Antibody Fv design against a DUF2007 domain-containing protein

A phenylalanine projects from a helix at the centre of this site on a DUF2007 domain-containing protein from Aurantimonadaceae, with aliphatic residues around it and aspartates toward either end. Every effect described here rests on how a predictive model rates the interface, so structures and outcomes alike are computed, not measured.

Target sequence: MKELMRSNDAVLISFVGALLNDADIAHFIADQHMSILDGSIGVLPRRIMVDPDEIEKARRLMRESALGHELTTESR

Starting Fv: VH: QVQLVQSGAEVQKPGASVKVSCKASGYTFASNIINWVRQATGQGLEWMGWMLPAFGIPGYAQKFQGRVTLTRNTSISTAYMELTSLRSEDTAVYYCATYFLELNGYRFTFDYWGQGTLVTVSS VL: DIQLTQSPSSLSASVGDSVTITCRASQGIRSNLAWYQQRPGKVPEVLIYAASNLESGVPSRFSGSGSGTDFTLTISSLQPEDVATYYCQKESVRRGTFGQGTRLEIK

Numbering is sequential along each chain. Binder residues are marked VH or VL, and unmarked residues belong to the target. Initially, the central Phe15 is surrounded by VH Ile33, VH Trp50, VH Leu52, VH Leu101 and VL Val93. Each round modifies the working design, the best so far, beginning with this Fv.

Round 1. VL R30N, in CDR-L1, is predicted to weaken binding. The arginine forms a salt bridge with Asp24 and a hydrogen bond to the Asn21 backbone, whereas the variant cannot be placed reliably. A short, neutral asparagine probably lacks the reach and charge for this acidic edge.

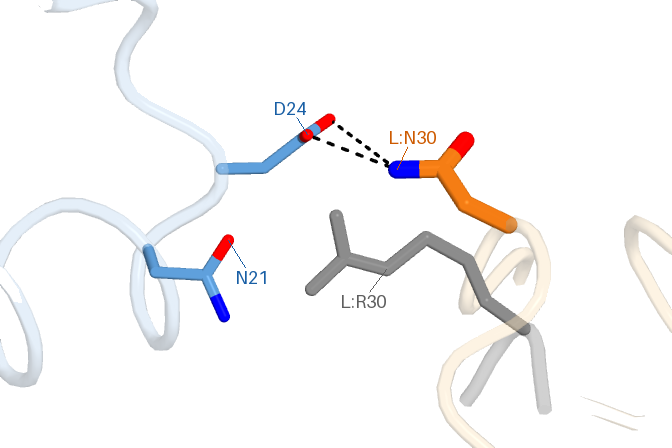
VL R30N beside target Asn21 and Asp24, with the old side chain in gray, the new one in orange and target residues in blue. In every panel, a dashed line is a polar contact in that particular model; the text counts only contacts that most of the models share.

Round 2. The combination of VH S31I, F55Y, I57H and E102R underperforms in silico. Beforehand, VH Ser31 touches Val11, VH Phe55 covers Val11 and Leu12, VH Ile57 meets Leu67, and VH Glu102 grazes Ser14. The new binding geometry is uncertain. A polar histidine may suit Leu67 poorly, but the four effects cannot be separated.

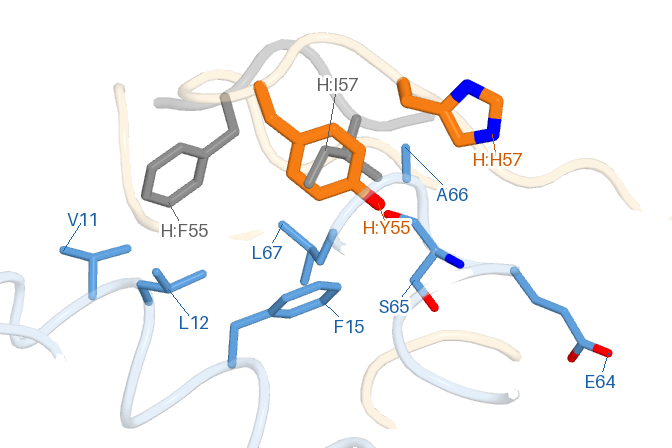
VH F55Y and I57H, overlaid on the earlier pose, near target Val11, Leu12, Phe15 and Leu67.

Round 3. With VH F55K, I57M and Y106Q plus VL S92A, predicted binding is reduced. No dependable pose emerges, so only the old contacts offer clues. Lysine puts a charge where VH Phe55 covers nonpolar side chains, and alanine cannot reproduce the hydrogen bond from VL Ser92 to Asp22. Also replaced are VH Ile57, against Leu67, and VH Tyr106, which lies along Gly17, Ala18 and Asn21 and bonds to His27.

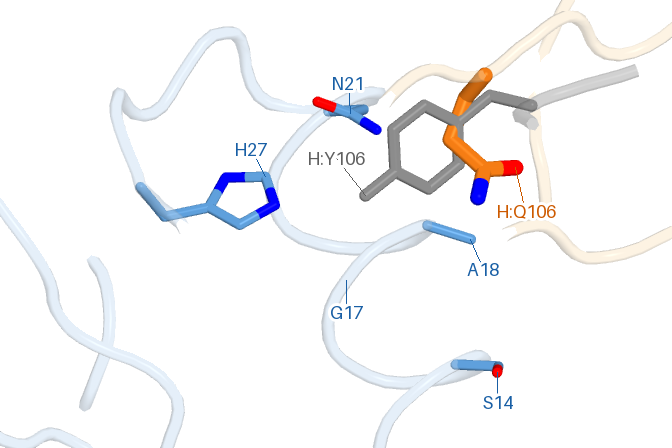
VH Y106Q with target Gly17, Ala18, Asn21 and His27.

Round 4. VH L52I, in CDR-H2, has a negative predicted effect. Leucine rests against Phe15, and its isomer leaves the complex without a trustworthy arrangement. Since both are hydrophobic, the likely issue is shape: isoleucine branches closer to the backbone and may fit the ring less well.

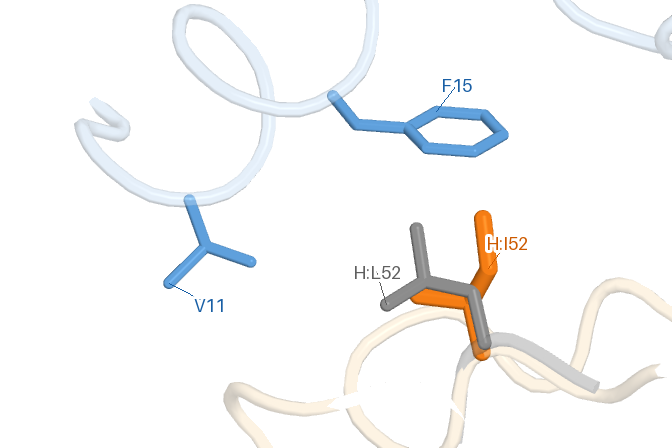
VH L52I with target Val11 and Phe15.

Round 5. The VH A54L variant is predicted to bind more weakly. This CDR-H2 alanine only brushes Val11, and the model cannot settle where the leucine variant sits. There may be too little room for a larger side chain.

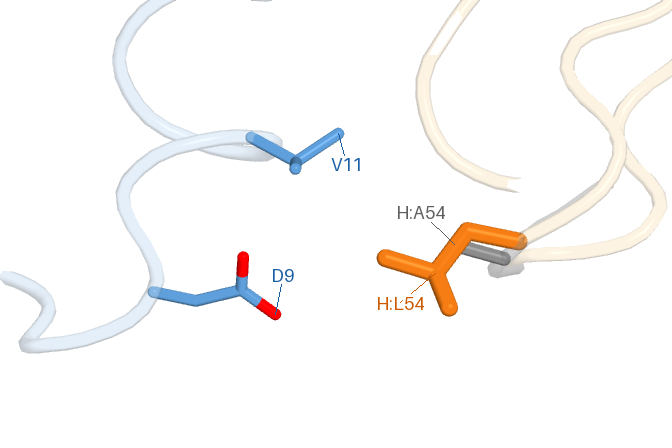
VH A54L with target Asp9 and Val11.

Round 6. VH I57L, also in CDR-H2, is predicted to strengthen binding. Isoleucine contacts only Leu67, while leucine reaches both Leu67 and Phe15. Nearby, VH Leu52 gains contact with Val11 as VH Ser31 loosens from it. Branching farther from the backbone seems to let one side chain span two hydrophobic residues. This becomes the working design.

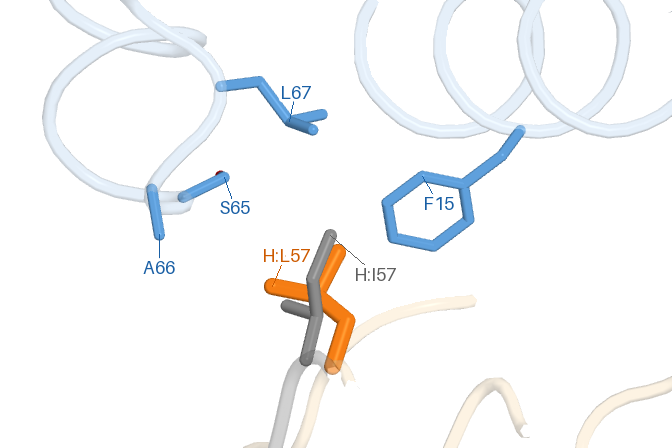
VH I57L with target Phe15, Ser65, Ala66 and Leu67.

Round 7. With VH S31N and N104Y plus VL N32R, predicted binding is improved. All three positions previously offer little contact. Now VH Asn31 sits against Val11 and VH Tyr104 against Ile29. VL Arg32 forms a salt bridge with Asp24 and takes over the Asn21 backbone hydrogen bond from VL Arg30. Both the added packing and the complementary charge could contribute, and all three replacements are kept.

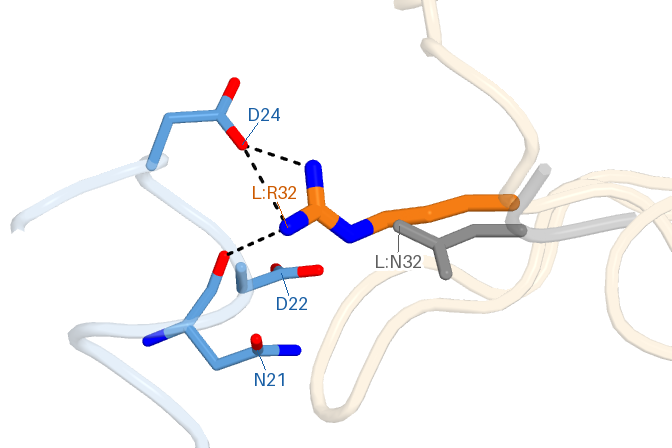
VL N32R with target Asn21, Asp22 and Asp24.

Round 8. Combining VH Y106R with VL R32G, V93I and R94W greatly reduces predicted binding. Glycine removes the side chain that engages Asn21 and Asp24, and VH Tyr106 gives up its ring along the helix. In CDR-L3, the replacements alter VL Val93, which spans Phe15 to Asp22, and VL Arg94, which touches Leu19 and bonds to Ser65. Without a reliable new pose, the loss of VL positive charge is only one plausible cause.

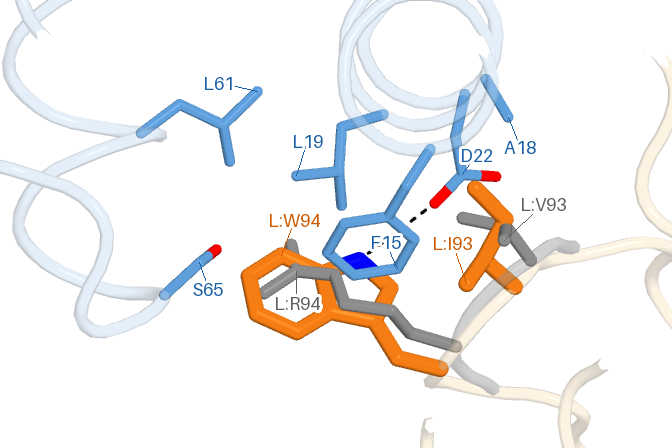
VL V93I and R94W with target Phe15, Leu19, Asp22 and Ser65.

Round 9. The variant with VH N31S, L103P and Y104D plus VL R30S is predicted to bind far more weakly. VH Ser31 still touches Val11, but proline merely skims Ser14 where VH Leu103 covers Ile13, Ser14 and Ile29. VH Asp104 loses Ile29, and VL Ser30 loses the Asp24 salt bridge. The unedited VH Tyr106 also releases Gly17, Ala18 and its His27 hydrogen bond, suggesting a broader shift of CDR-H3.

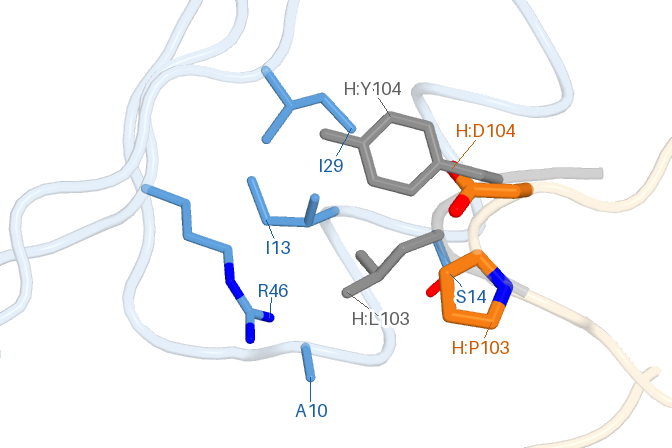
VH L103P and Y104D with target Ile13, Ser14, Ile29 and Arg46.

Round 10. For VH F55Y and P58T with VL S31N and V93L, the predicted effect is positive. VH Tyr55 keeps Leu12 and trades Val11 contact for a hydrogen bond to Asp9, a natural partner for its hydroxyl. VL Leu93 retains the valine's packing on Phe15, Ala18, Leu19 and Asp22, and its backbone now bonds to Asp22. VH Thr58 and VL Asn31 make no lasting target contact, though indirect effects are possible. All four enter the working design.

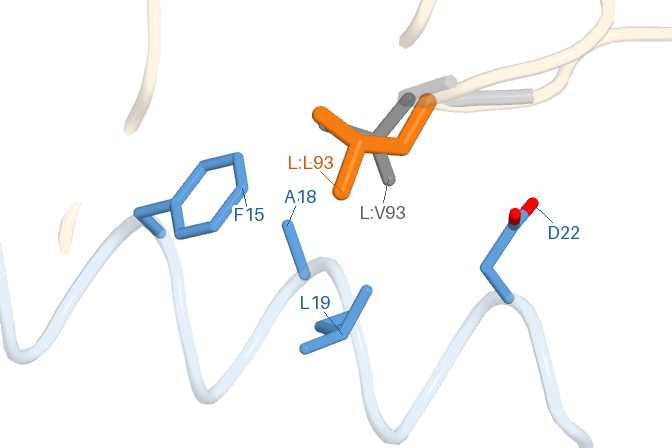
VL V93L with target Phe15, Ala18, Leu19 and Asp22.

Round 11. VH E102D, in CDR-H3, leaves predicted binding essentially unchanged. The glutamate's backbone hydrogen bond to Ser14 fades to a marginal contact, and VH Tyr106 loses a bond to the Gly17 backbone. Neither bond appears decisive. The working design retains glutamate.

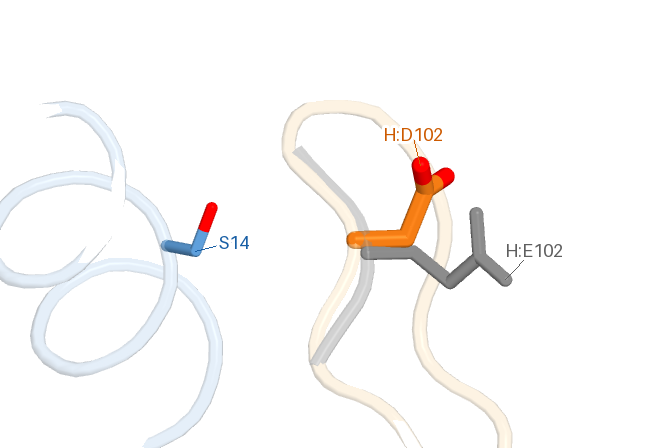
VH E102D with target Ser14.

Round 12. VH L52Q and Y106H with VL L93I underperform in silico by a wide margin. VH Gln52 keeps Phe15 but loses Val11, VL Ile93 loses Phe15, and VH His106 disengages from the target. VH Leu103 also leaves Ile13 and Arg46. A more polar, less complete enclosure of Phe15 is a reasonable explanation, although no replacement is tested alone.

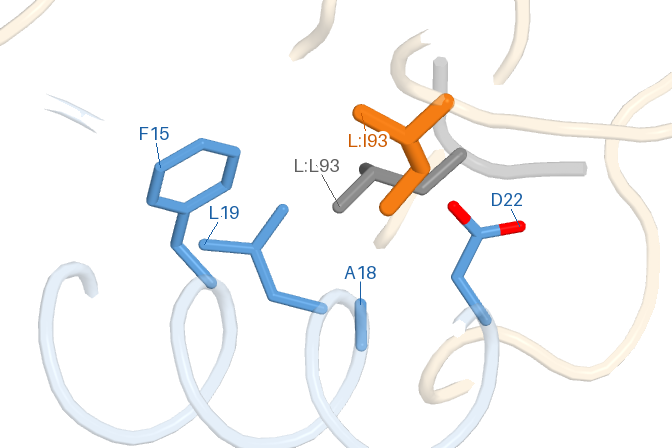
VL L93I with target Phe15, Ala18, Leu19 and Asp22.

Round 13. With VH Y106I alone, predicted binding is about the same. Isoleucine keeps none of the tyrosine's contacts, VH Leu103 parts from Ile13 and Arg46, and VH Leu57 parts from Leu67. New packing may compensate, as VH Leu101 reaches Ser14 and VH Tyr104 reaches Ser14 and Gly17. The tyrosine stays, but its loss cannot be assumed to explain rounds 3, 8 and 12.

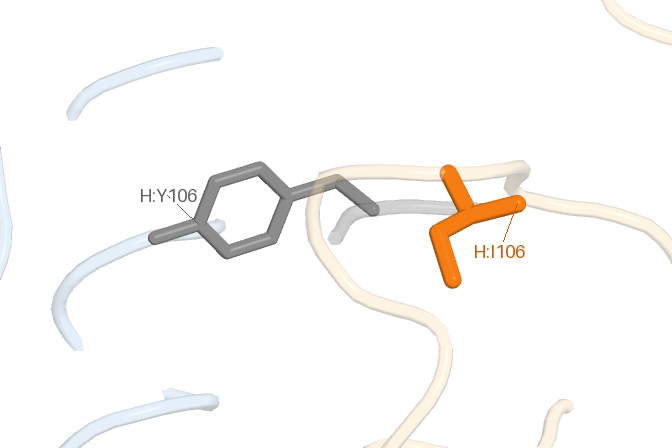
VH Y106I, with the old binder overlaid on the new pose and no target residue near enough to draw.

Round 14. VH Y55F and F108W with VL R32N and L93V are predicted to weaken binding. The three reversions remove the Asp9 hydrogen bond, the VL Arg32 links to Asn21 and Asp24, and the bond from the VL Leu93 backbone to Asp22. VH Trp108 touches Ala18 just as phenylalanine does. New bonds from VL Arg30 to Asn21 and VL Lys90 to Asp22 apparently do not make up the difference.

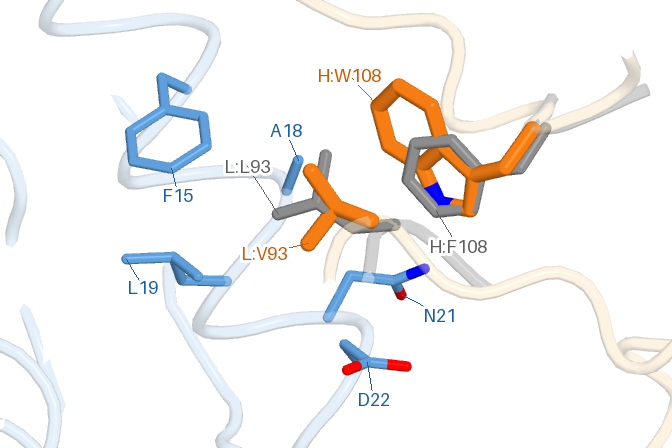
VL L93V and VH F108W with target Phe15, Ala18, Leu19 and Asp22.

Round 15. VH L57A reduces predicted binding. Alanine still touches Phe15 but falls short of Leu67. Taken with round 6, this suggests that the position benefits from both the length and the shape of leucine.

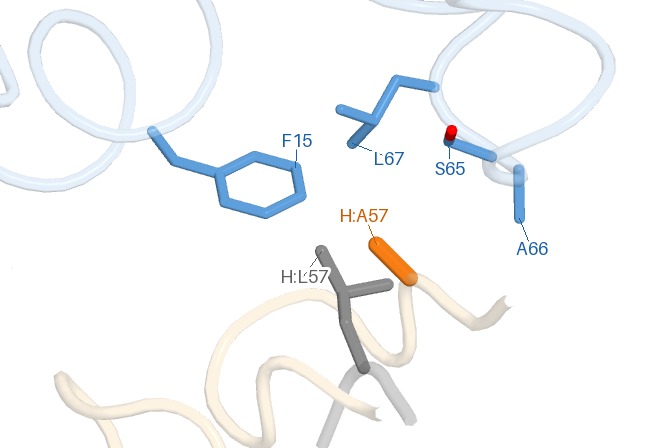
VH L57A with target Phe15 and Leu67.

Round 16. VH L57D and Y104V with VL R30F and K90W have a strongly negative predicted effect. The variant has no credible docked arrangement. Aspartate brings charge to the position facing Phe15 and Leu67, while valine replaces a tyrosine that touches Ile29 and bonds to target Asp31. VL also loses an Asp24 salt bridge and a lysine near Asp22. Mismatched chemistry on both patches may be responsible.

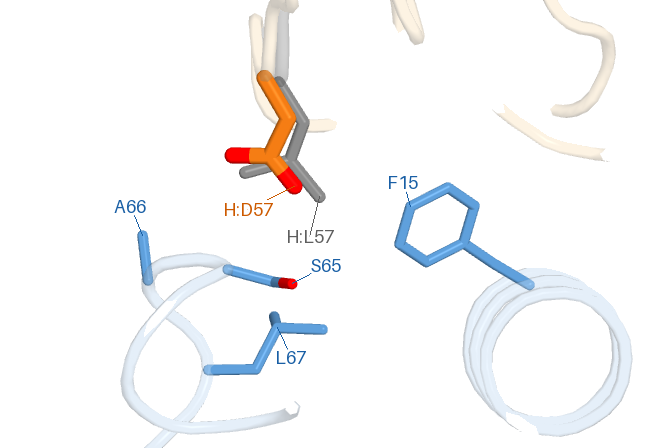
VH L57D, overlaid on the earlier pose, near target Phe15 and Leu67.

Round 17. The VH E102Y variant is predicted to bind more tightly. Tyrosine only grazes Ser14, giving up the glutamate's backbone hydrogen bond, and VL Leu93 loses contact with Leu19. These contacts do not explain the gain. The replacement is kept.

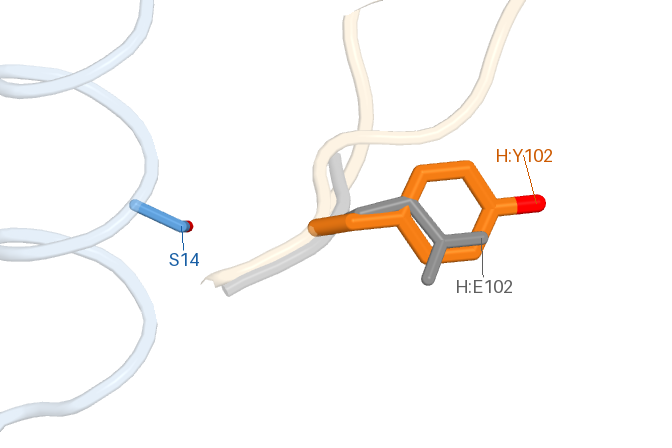
VH E102Y with target Ser14.

The round 17 design is the best overall and is predicted to bind far more tightly than the start, with a confidently modelled interface. It carries VH S31N, F55Y, I57L, P58T, E102Y and N104Y, together with VL S31N, N32R and V93L.

Final Fv: VH: QVQLVQSGAEVQKPGASVKVSCKASGYTFANNIINWVRQATGQGLEWMGWMLPAYGLTGYAQKFQGRVTLTRNTSISTAYMELTSLRSEDTAVYYCATYFLYLYGYRFTFDYWGQGTLVTVSS VL: DIQLTQSPSSLSASVGDSVTITCRASQGIRNRLAWYQQRPGKVPEVLIYAASNLESGVPSRFSGSGSGTDFTLTISSLQPEDVATYYCQKESLRRGTFGQGTRLEIK

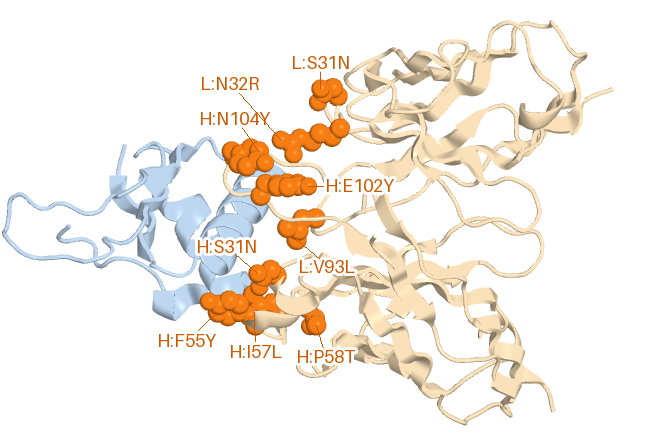
The final complex, with the target in pale blue, the binder in pale orange and side chains that differ from the start as orange spheres.

The predictions favor a closely fitted hydrophobic enclosure for Phe15, built from VH Ile33, VH Trp50, VH Leu52, VH Leu57, VH Leu101 and VL Leu93. The clearest evidence is at VH 52 and VH 57, where leucine outperforms isoleucine in single replacements.

Around that core, they favor partners for the aspartates: VL Arg30 and VL Arg32 at Asp24, VL Ser92 and VL Arg94 at Asp22, and VH Tyr55 at Asp9. Of these, only VL Arg30 is tested alone. In CDR-H3, tyrosine is preferred to an acidic residue at VH 102, VH Leu103 supplies packing near Ile13, and VH 106 accepts isoleucine as well as tyrosine.

The predictions argue against leucine's bulk at VH 54 and truncation at VH 57. Less directly, through combined replacements, they also discourage polar side chains around Phe15, proline at VH 103 and removal of the positive charge facing Asp22 and Asp24.